Nanobody variants against a rat death effector domain

A phenylalanine on a helix sits at the heart of this binding site, on the DED domain of rat death effector domain-containing protein. All structures and binding effects here come from computation, not experiment.

The target sequence: SLHRMFDIVGTHLTHRDVRVLSFLFVDVIDDHERGLIRNGRDFLLALERQGRCDESNFRQVLQLLRIITRHDLLPYVTL

The starting nanobody: QVQLQESGGGLVQPGGSLRLSCAASGFTISSYAGGWVRQAPGEGREWVSAIKGRGGPTYYADSVKGRFTIARDNVKNTLYLLMDSLKSDDTAVYYCARINIGGGPGGEIDTYWGQGTQVTVSS

Numbering runs sequentially along each chain, not by an antibody scheme. The phenylalanine is target F23, ringed by the binder's V37, W47, A50, A97, I99 and W113. Each mutant is built on, and compared with, the working design, meaning the best binder so far.

1. What is the verdict on K52R, where the CDR2 lysine touches target V26 and D27 and forms a salt bridge with D31? Predicted binding shows no real change. Arginine keeps the packing and pairs with target D27 instead, apparently an even trade. Lysine stays.

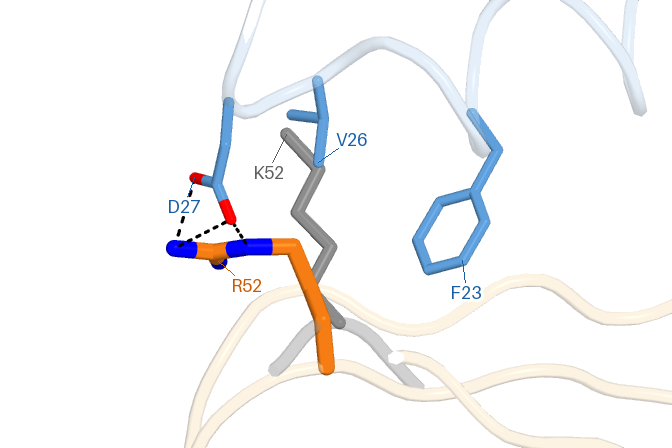
K52R near target F23, V26 and D27, with the old binder overlaid on the new pose; old side chains are gray, new ones orange and target residues blue. Dashes in these pictures mark polar contacts in a single prediction; the text counts only contacts that most of the models share.

2. How is affinity affected by I99W and I109H, which replace CDR3 isoleucines lying respectively against target F23 and L24 and along Q60, Q63, L64 and I67? Predicted affinity falls sharply. The binder shifts, and while tryptophan keeps the same partners, histidine hydrogen-bonds to target Q60 and Q63 and loses L64 and I67. Crowding, lost hydrophobic contact or both may be responsible.

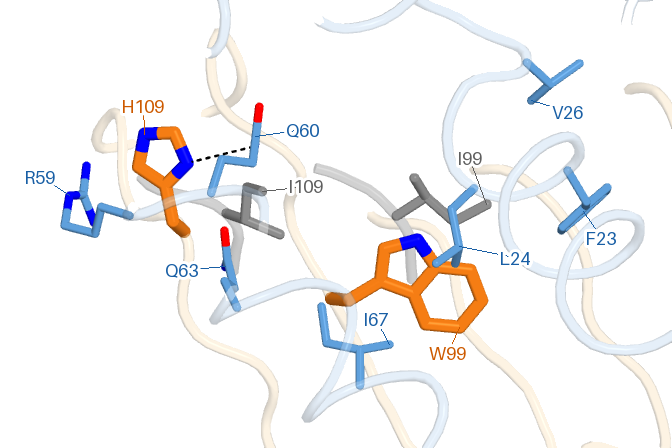
I109H and I99W with target F23, L24, Q60, Q63 and I67.

3. Do A97W and G104E reduce affinity, given that in CDR3 the alanine meets target F23 and the glycine grazes R52 and Q60? Yes, they are predicted to. Tryptophan loses F23 and only brushes target L24, while glutamate gains no firm partner. The large ring may not fit where a methyl group does, though neither replacement is tested alone.

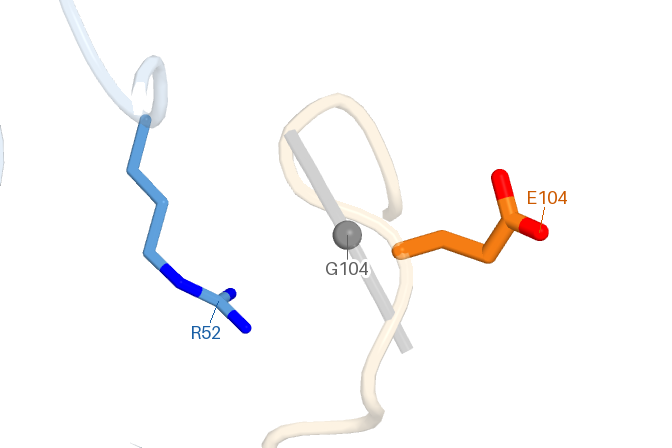
G104E beside target R52.

4. Is P105W neutral, when this CDR3 proline rests on target G51 and its backbone hydrogen-bonds to Q60? Yes, modelled binding is about the same, and proline stays. Tryptophan leans on target N57 instead, which perhaps offsets the loss of binder E108's bonds to target R59 and Q63.

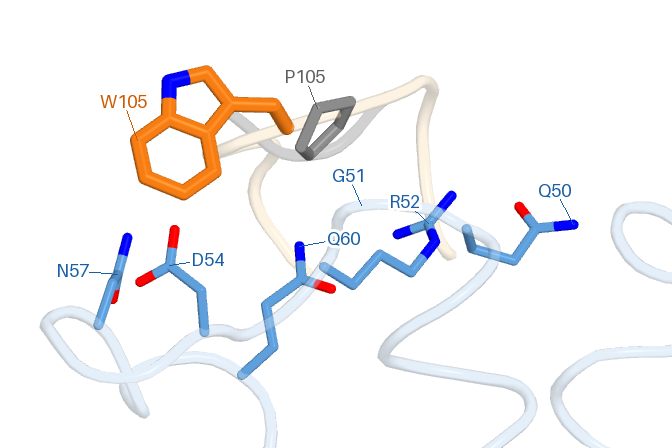
P105W among target G51, R52, N57 and Q60.

5. Do G35Y and E108Y weaken or strengthen the grip, where the CDR1 glycine skims target F23 and the CDR3 glutamate bonds to R59 and Q63? They weaken the predicted grip. In a shifted pose, Y35 hydrogen-bonds to the backbone of target F23 and L24, and Y108 lies against Q63. These gains probably fail to repay the displacement and the lost salt bridge with target R59.

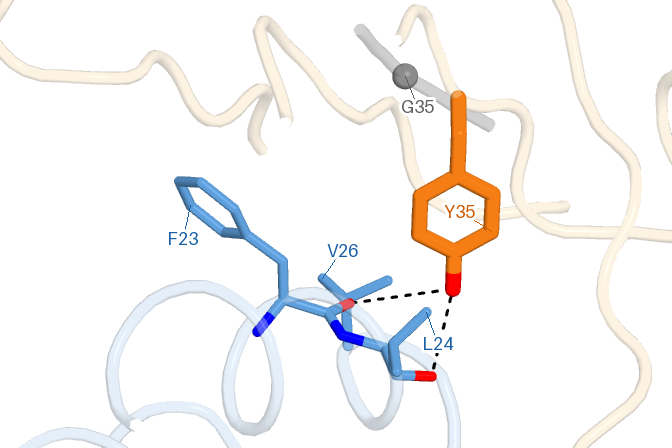
G35Y with target F23, L24 and V26.

6. What is the verdict on G102S and I109L in CDR3, where the glycine backbone bonds to target R52 and the isoleucine spans Q60, Q63, L64 and I67? It is favorable: binding is predicted to be stronger, and this becomes the working design. Serine finds no lasting partner. Leucine gives up target I67 but adds a backbone hydrogen bond to Q63, so its shape may seat the loop better on that helix.

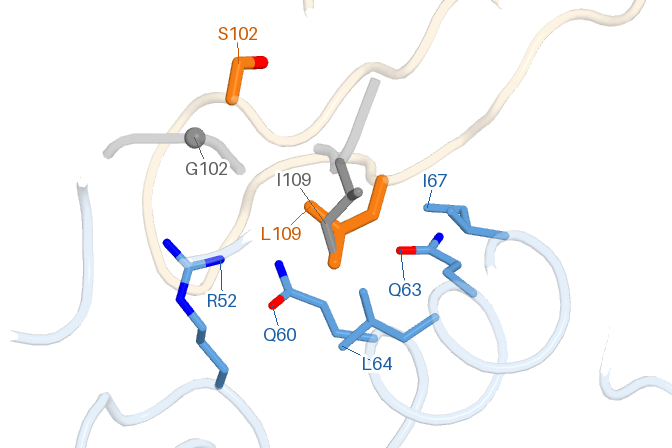
I109L and G102S with target R52, Q60, Q63, L64 and I67.

7. What does I99V do to affinity, now that the isoleucine rests on target L24? It has no discernible computed effect and is not kept. Valine reaches both F23 and L24 on the target, but the binder moves, and its R45 loses target T69. Gains and losses seem to cancel.

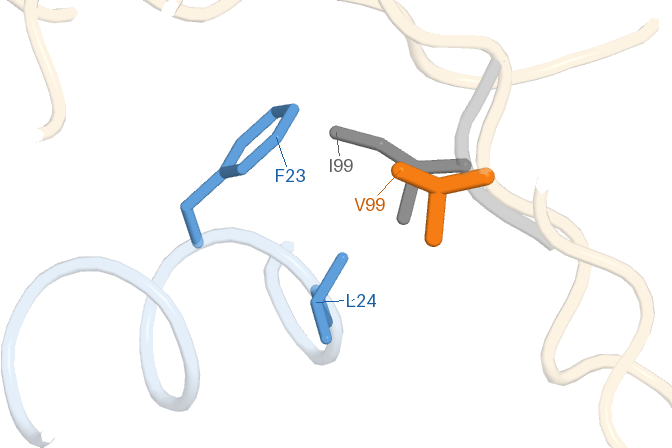
I99V by target F23 and L24, with the old binder overlaid on the new pose.

8. Do K52L and I101D reduce affinity, when the lysine here touches target F23, V26 and the L24 backbone, and the CDR3 isoleucine covers L24 and F25? Yes, the predicted loss is large. No reliable pose emerges, so new contacts cannot be assigned. Placing a charge on a hydrophobic patch is plausibly costly, as is removing a positive charge near the target's aspartates.

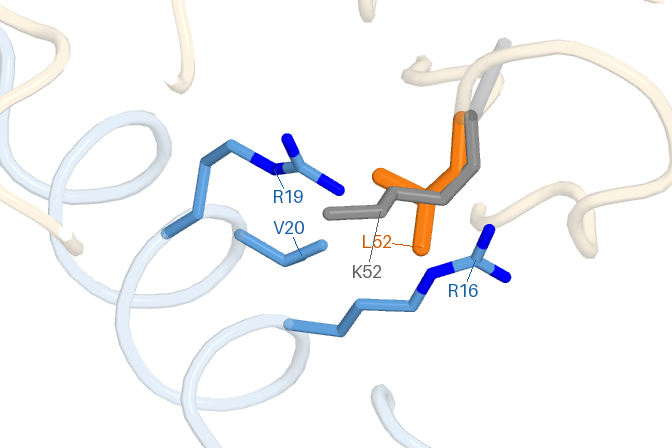
K52L with target R16, R19 and V20, the old binder overlaid on the new pose.

9. Are E108D and L109I neutral, where the glutamate bonds to target R59 and Q63 and the leucine lies along Q60, Q63 and L64? No, they are predicted to be detrimental. Aspartate keeps both polar links and isoleucine adds target I67, so the contacts do not readily explain the decline.

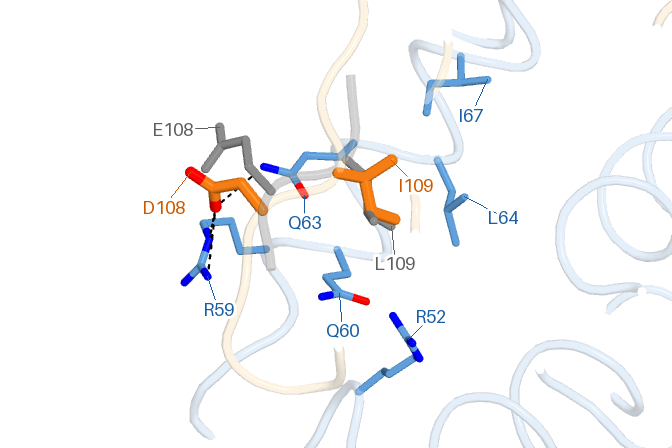
L109I and E108D with target R59, Q60, Q63, L64 and I67.

10. Does L109I alone, at that same seat on target Q60, Q63 and L64, weaken or strengthen the grip? It weakens the modelled grip. The pose shifts, and isoleucine swaps packing against target Q63 for I67. This reversal suggests that leucine contributes to the gain in mutant 6, perhaps because it branches farther from the backbone.

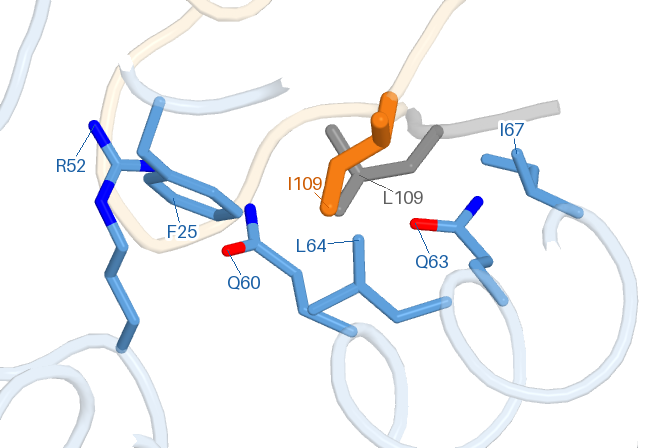
L109I with target Q60, Q63, L64 and I67.

11. What is the verdict on G34V and T111V, where the CDR1 glycine has no stable partner and the CDR3 threonine touches target I67? Predicted binding is stronger, and both join the working design. The binder resettles, with V34 brushing target F23 and V111 contacting L24 as well as I67. Exchanging threonine's hydroxyl for a methyl probably suits this nonpolar patch, but the credit cannot be divided.

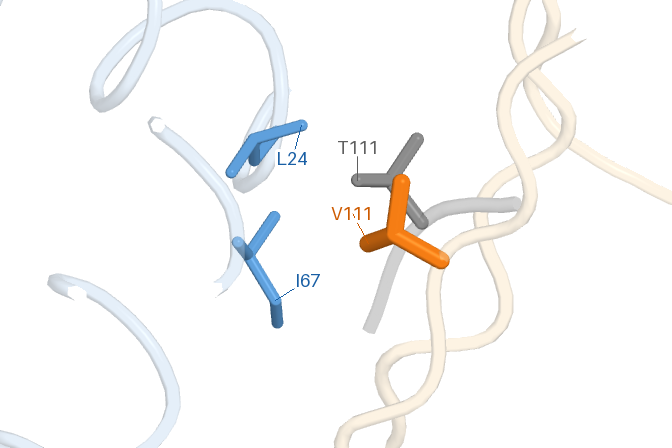
T111V by target L24 and I67, with the old binder overlaid on the new pose.

12. How does affinity respond to G103L and G106S in CDR3, where the first glycine grazes target R52 and the second has no consistent contact? Computed affinity decreases. Leucine reaches target V28 and serine remains unengaged, while binder L109 loses its packing against target Q63. The loop may need glycine's flexibility at one or both positions.

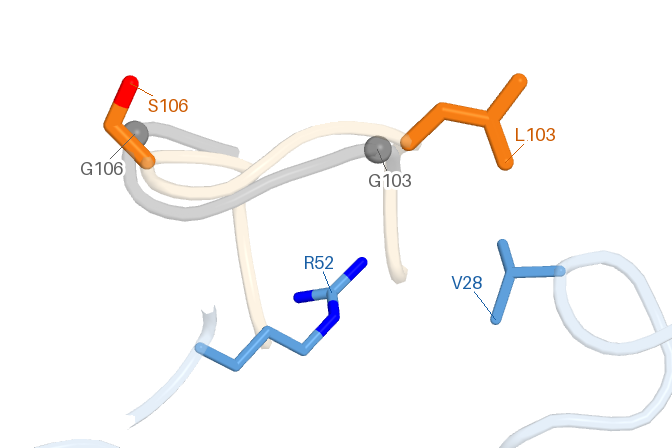
G103L and G106S with target V28 and R52.

13. Does L109T reduce affinity, replacing the leucine that lies on target Q60, Q63 and L64? Yes, predicted affinity drops. Threonine hydrogen-bonds to Q60 and still touches the other two, but binder W113 loses its bond to the backbone of target I67. A small polar side chain seems a poor substitute for leucine's hydrophobic surface.

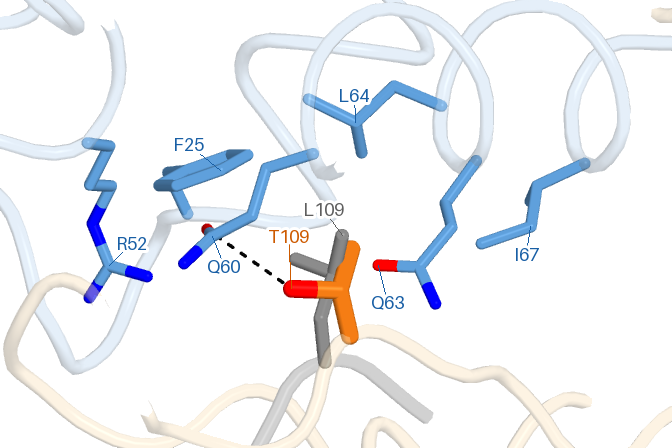
L109T among target Q60, Q63, L64 and I67.

14. Are K52R and L109I neutral together, with the lysine on target V26, D27 and D31 and the leucine on Q60, Q63 and L64? Yes, they are predicted to be neutral, and neither is kept. Arginine moves the salt bridge from target D31 to D27, and isoleucine trades Q63 for I67. Isoleucine's earlier cost may depend on the surrounding residues.

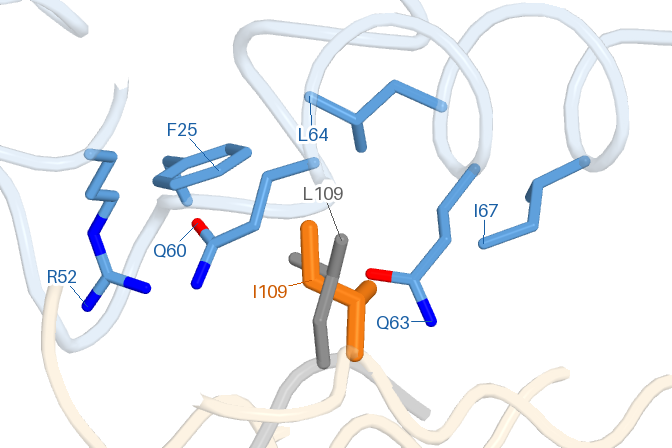
L109I beside target Q60, Q63, L64 and I67.

15. Do N100T and L109I weaken or strengthen the grip, when the CDR3 asparagine holds no steady partner and the leucine meets target Q60, Q63 and L64? The grip is expected to weaken. Threonine is equally unengaged, isoleucine exchanges packing against target Q63 for a backbone hydrogen bond, and binder I101 slips off target L24. Either replacement could be disturbing the loop.

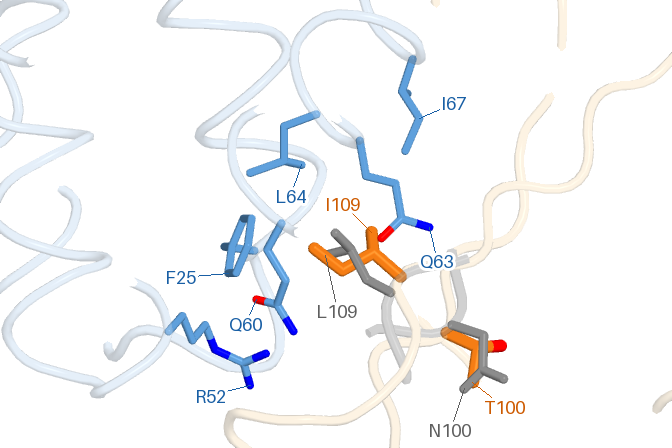
L109I and N100T with target F25, R52, Q60, Q63 and L64.

16. What is the verdict on A33N and I99V, where the CDR1 alanine skims target V26 and D27 and the isoleucine covers F23 and L24? It is unfavorable, with weaker predicted binding. The pose changes, leaving asparagine just within reach of target L24 and valine on I67. Binder V37 also leaves target F23, so poorer coverage of that ring is a likely cause.

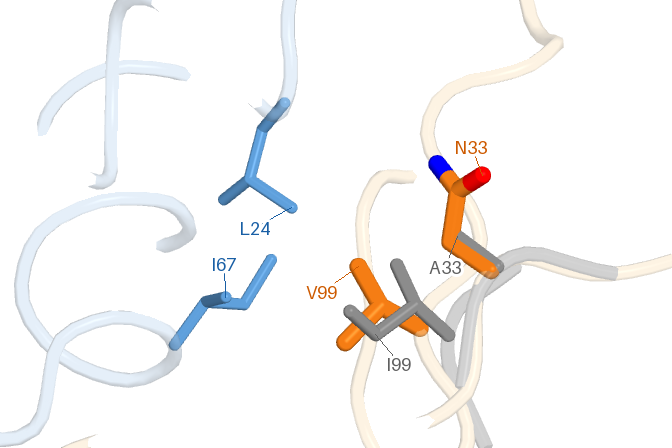
I99V and A33N by target L24 and I67, with the old binder overlaid on the new pose.

17. What effect do P105Q and L109I have, with the proline on target G51 and the leucine on Q60, Q63 and L64? Modelled affinity is essentially unchanged, and the working design stands. Q105 hydrogen-bonds to target D54 and, through its backbone, to G51 and Q60. These bonds may balance isoleucine's loss of target Q63.

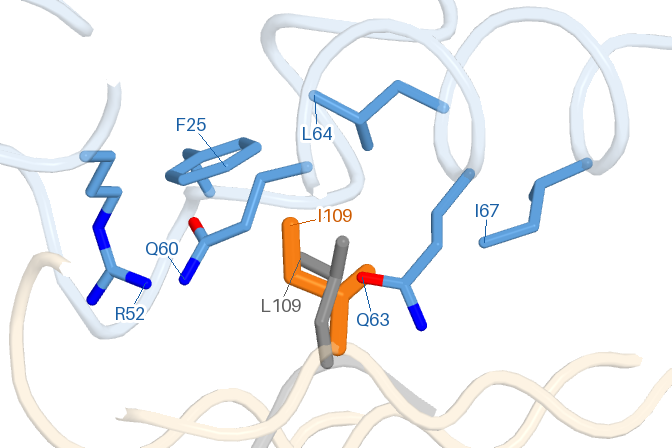
L109I near target Q60, Q63, L64 and I67.

18. Does I99V alone reduce affinity, now that V34 and V111 are present and the isoleucine sits on target F23 and L24? No, it raises predicted affinity slightly and is kept. Valine holds both partners, and binder G107 gains a backbone hydrogen bond to target Q60. The smaller side chain may let CDR3 settle, though mutants 7 and 16 suggest that any benefit depends on context.

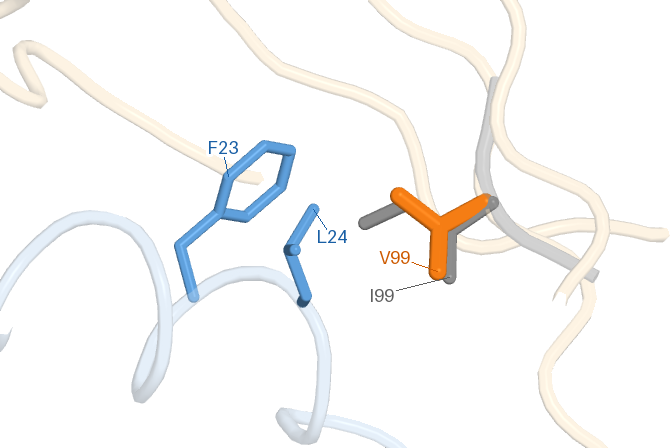
I99V with target F23 and L24.

Mutant 18 is the best design overall, carrying G34V, I99V, G102S, I109L and T111V. It is predicted to bind far better than the start, and its interface is modelled with confidence.

Its sequence: QVQLQESGGGLVQPGGSLRLSCAASGFTISSYAVGWVRQAPGEGREWVSAIKGRGGPTYYADSVKGRFTIARDNVKNTLYLLMDSLKSDDTAVYYCARVNISGGPGGELDVYWGQGTQVTVSS

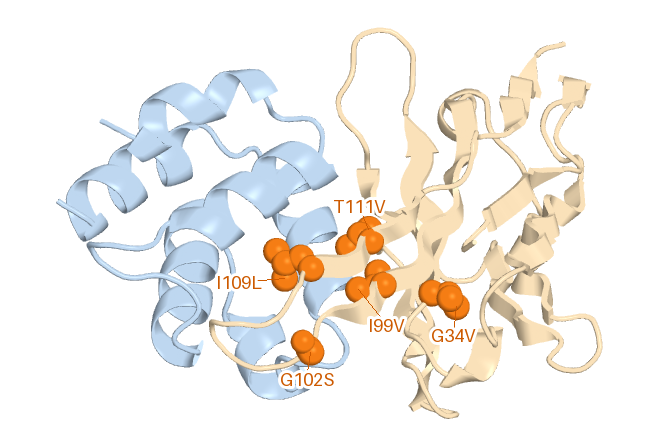
The final complex, with the target pale blue, the binder pale orange and side chains that differ from the start as orange spheres.

What does this target want from a binder? The predictions favor a close hydrophobic fit around target F23, supplied by binder V37, W47, A50, A97 and V99. Binder I101, V111 and W113 extend that surface over target L24, F25 and I67. Moderate aliphatic side chains fare best: valine or isoleucine at binder position 99, valines at 34 and 111 (tested only together), and leucine at 109, where threonine does worse and mutants restoring isoleucine at best break even.

Around this core, the models favor complementary polar groups: binder E43 against target R16, lysine or arginine at binder position 52 facing target D31 or D27, binder Y59 on target D31, and CDR3 backbone bonds to target R52 and Q60. They argue against large aromatics at binder positions 35, 97 and 99, a charge at 101, polar residues at 109, and replacing G103 and G106 together. Most of these warnings rest on paired replacements, so they apply more firmly to the combinations than to any one residue.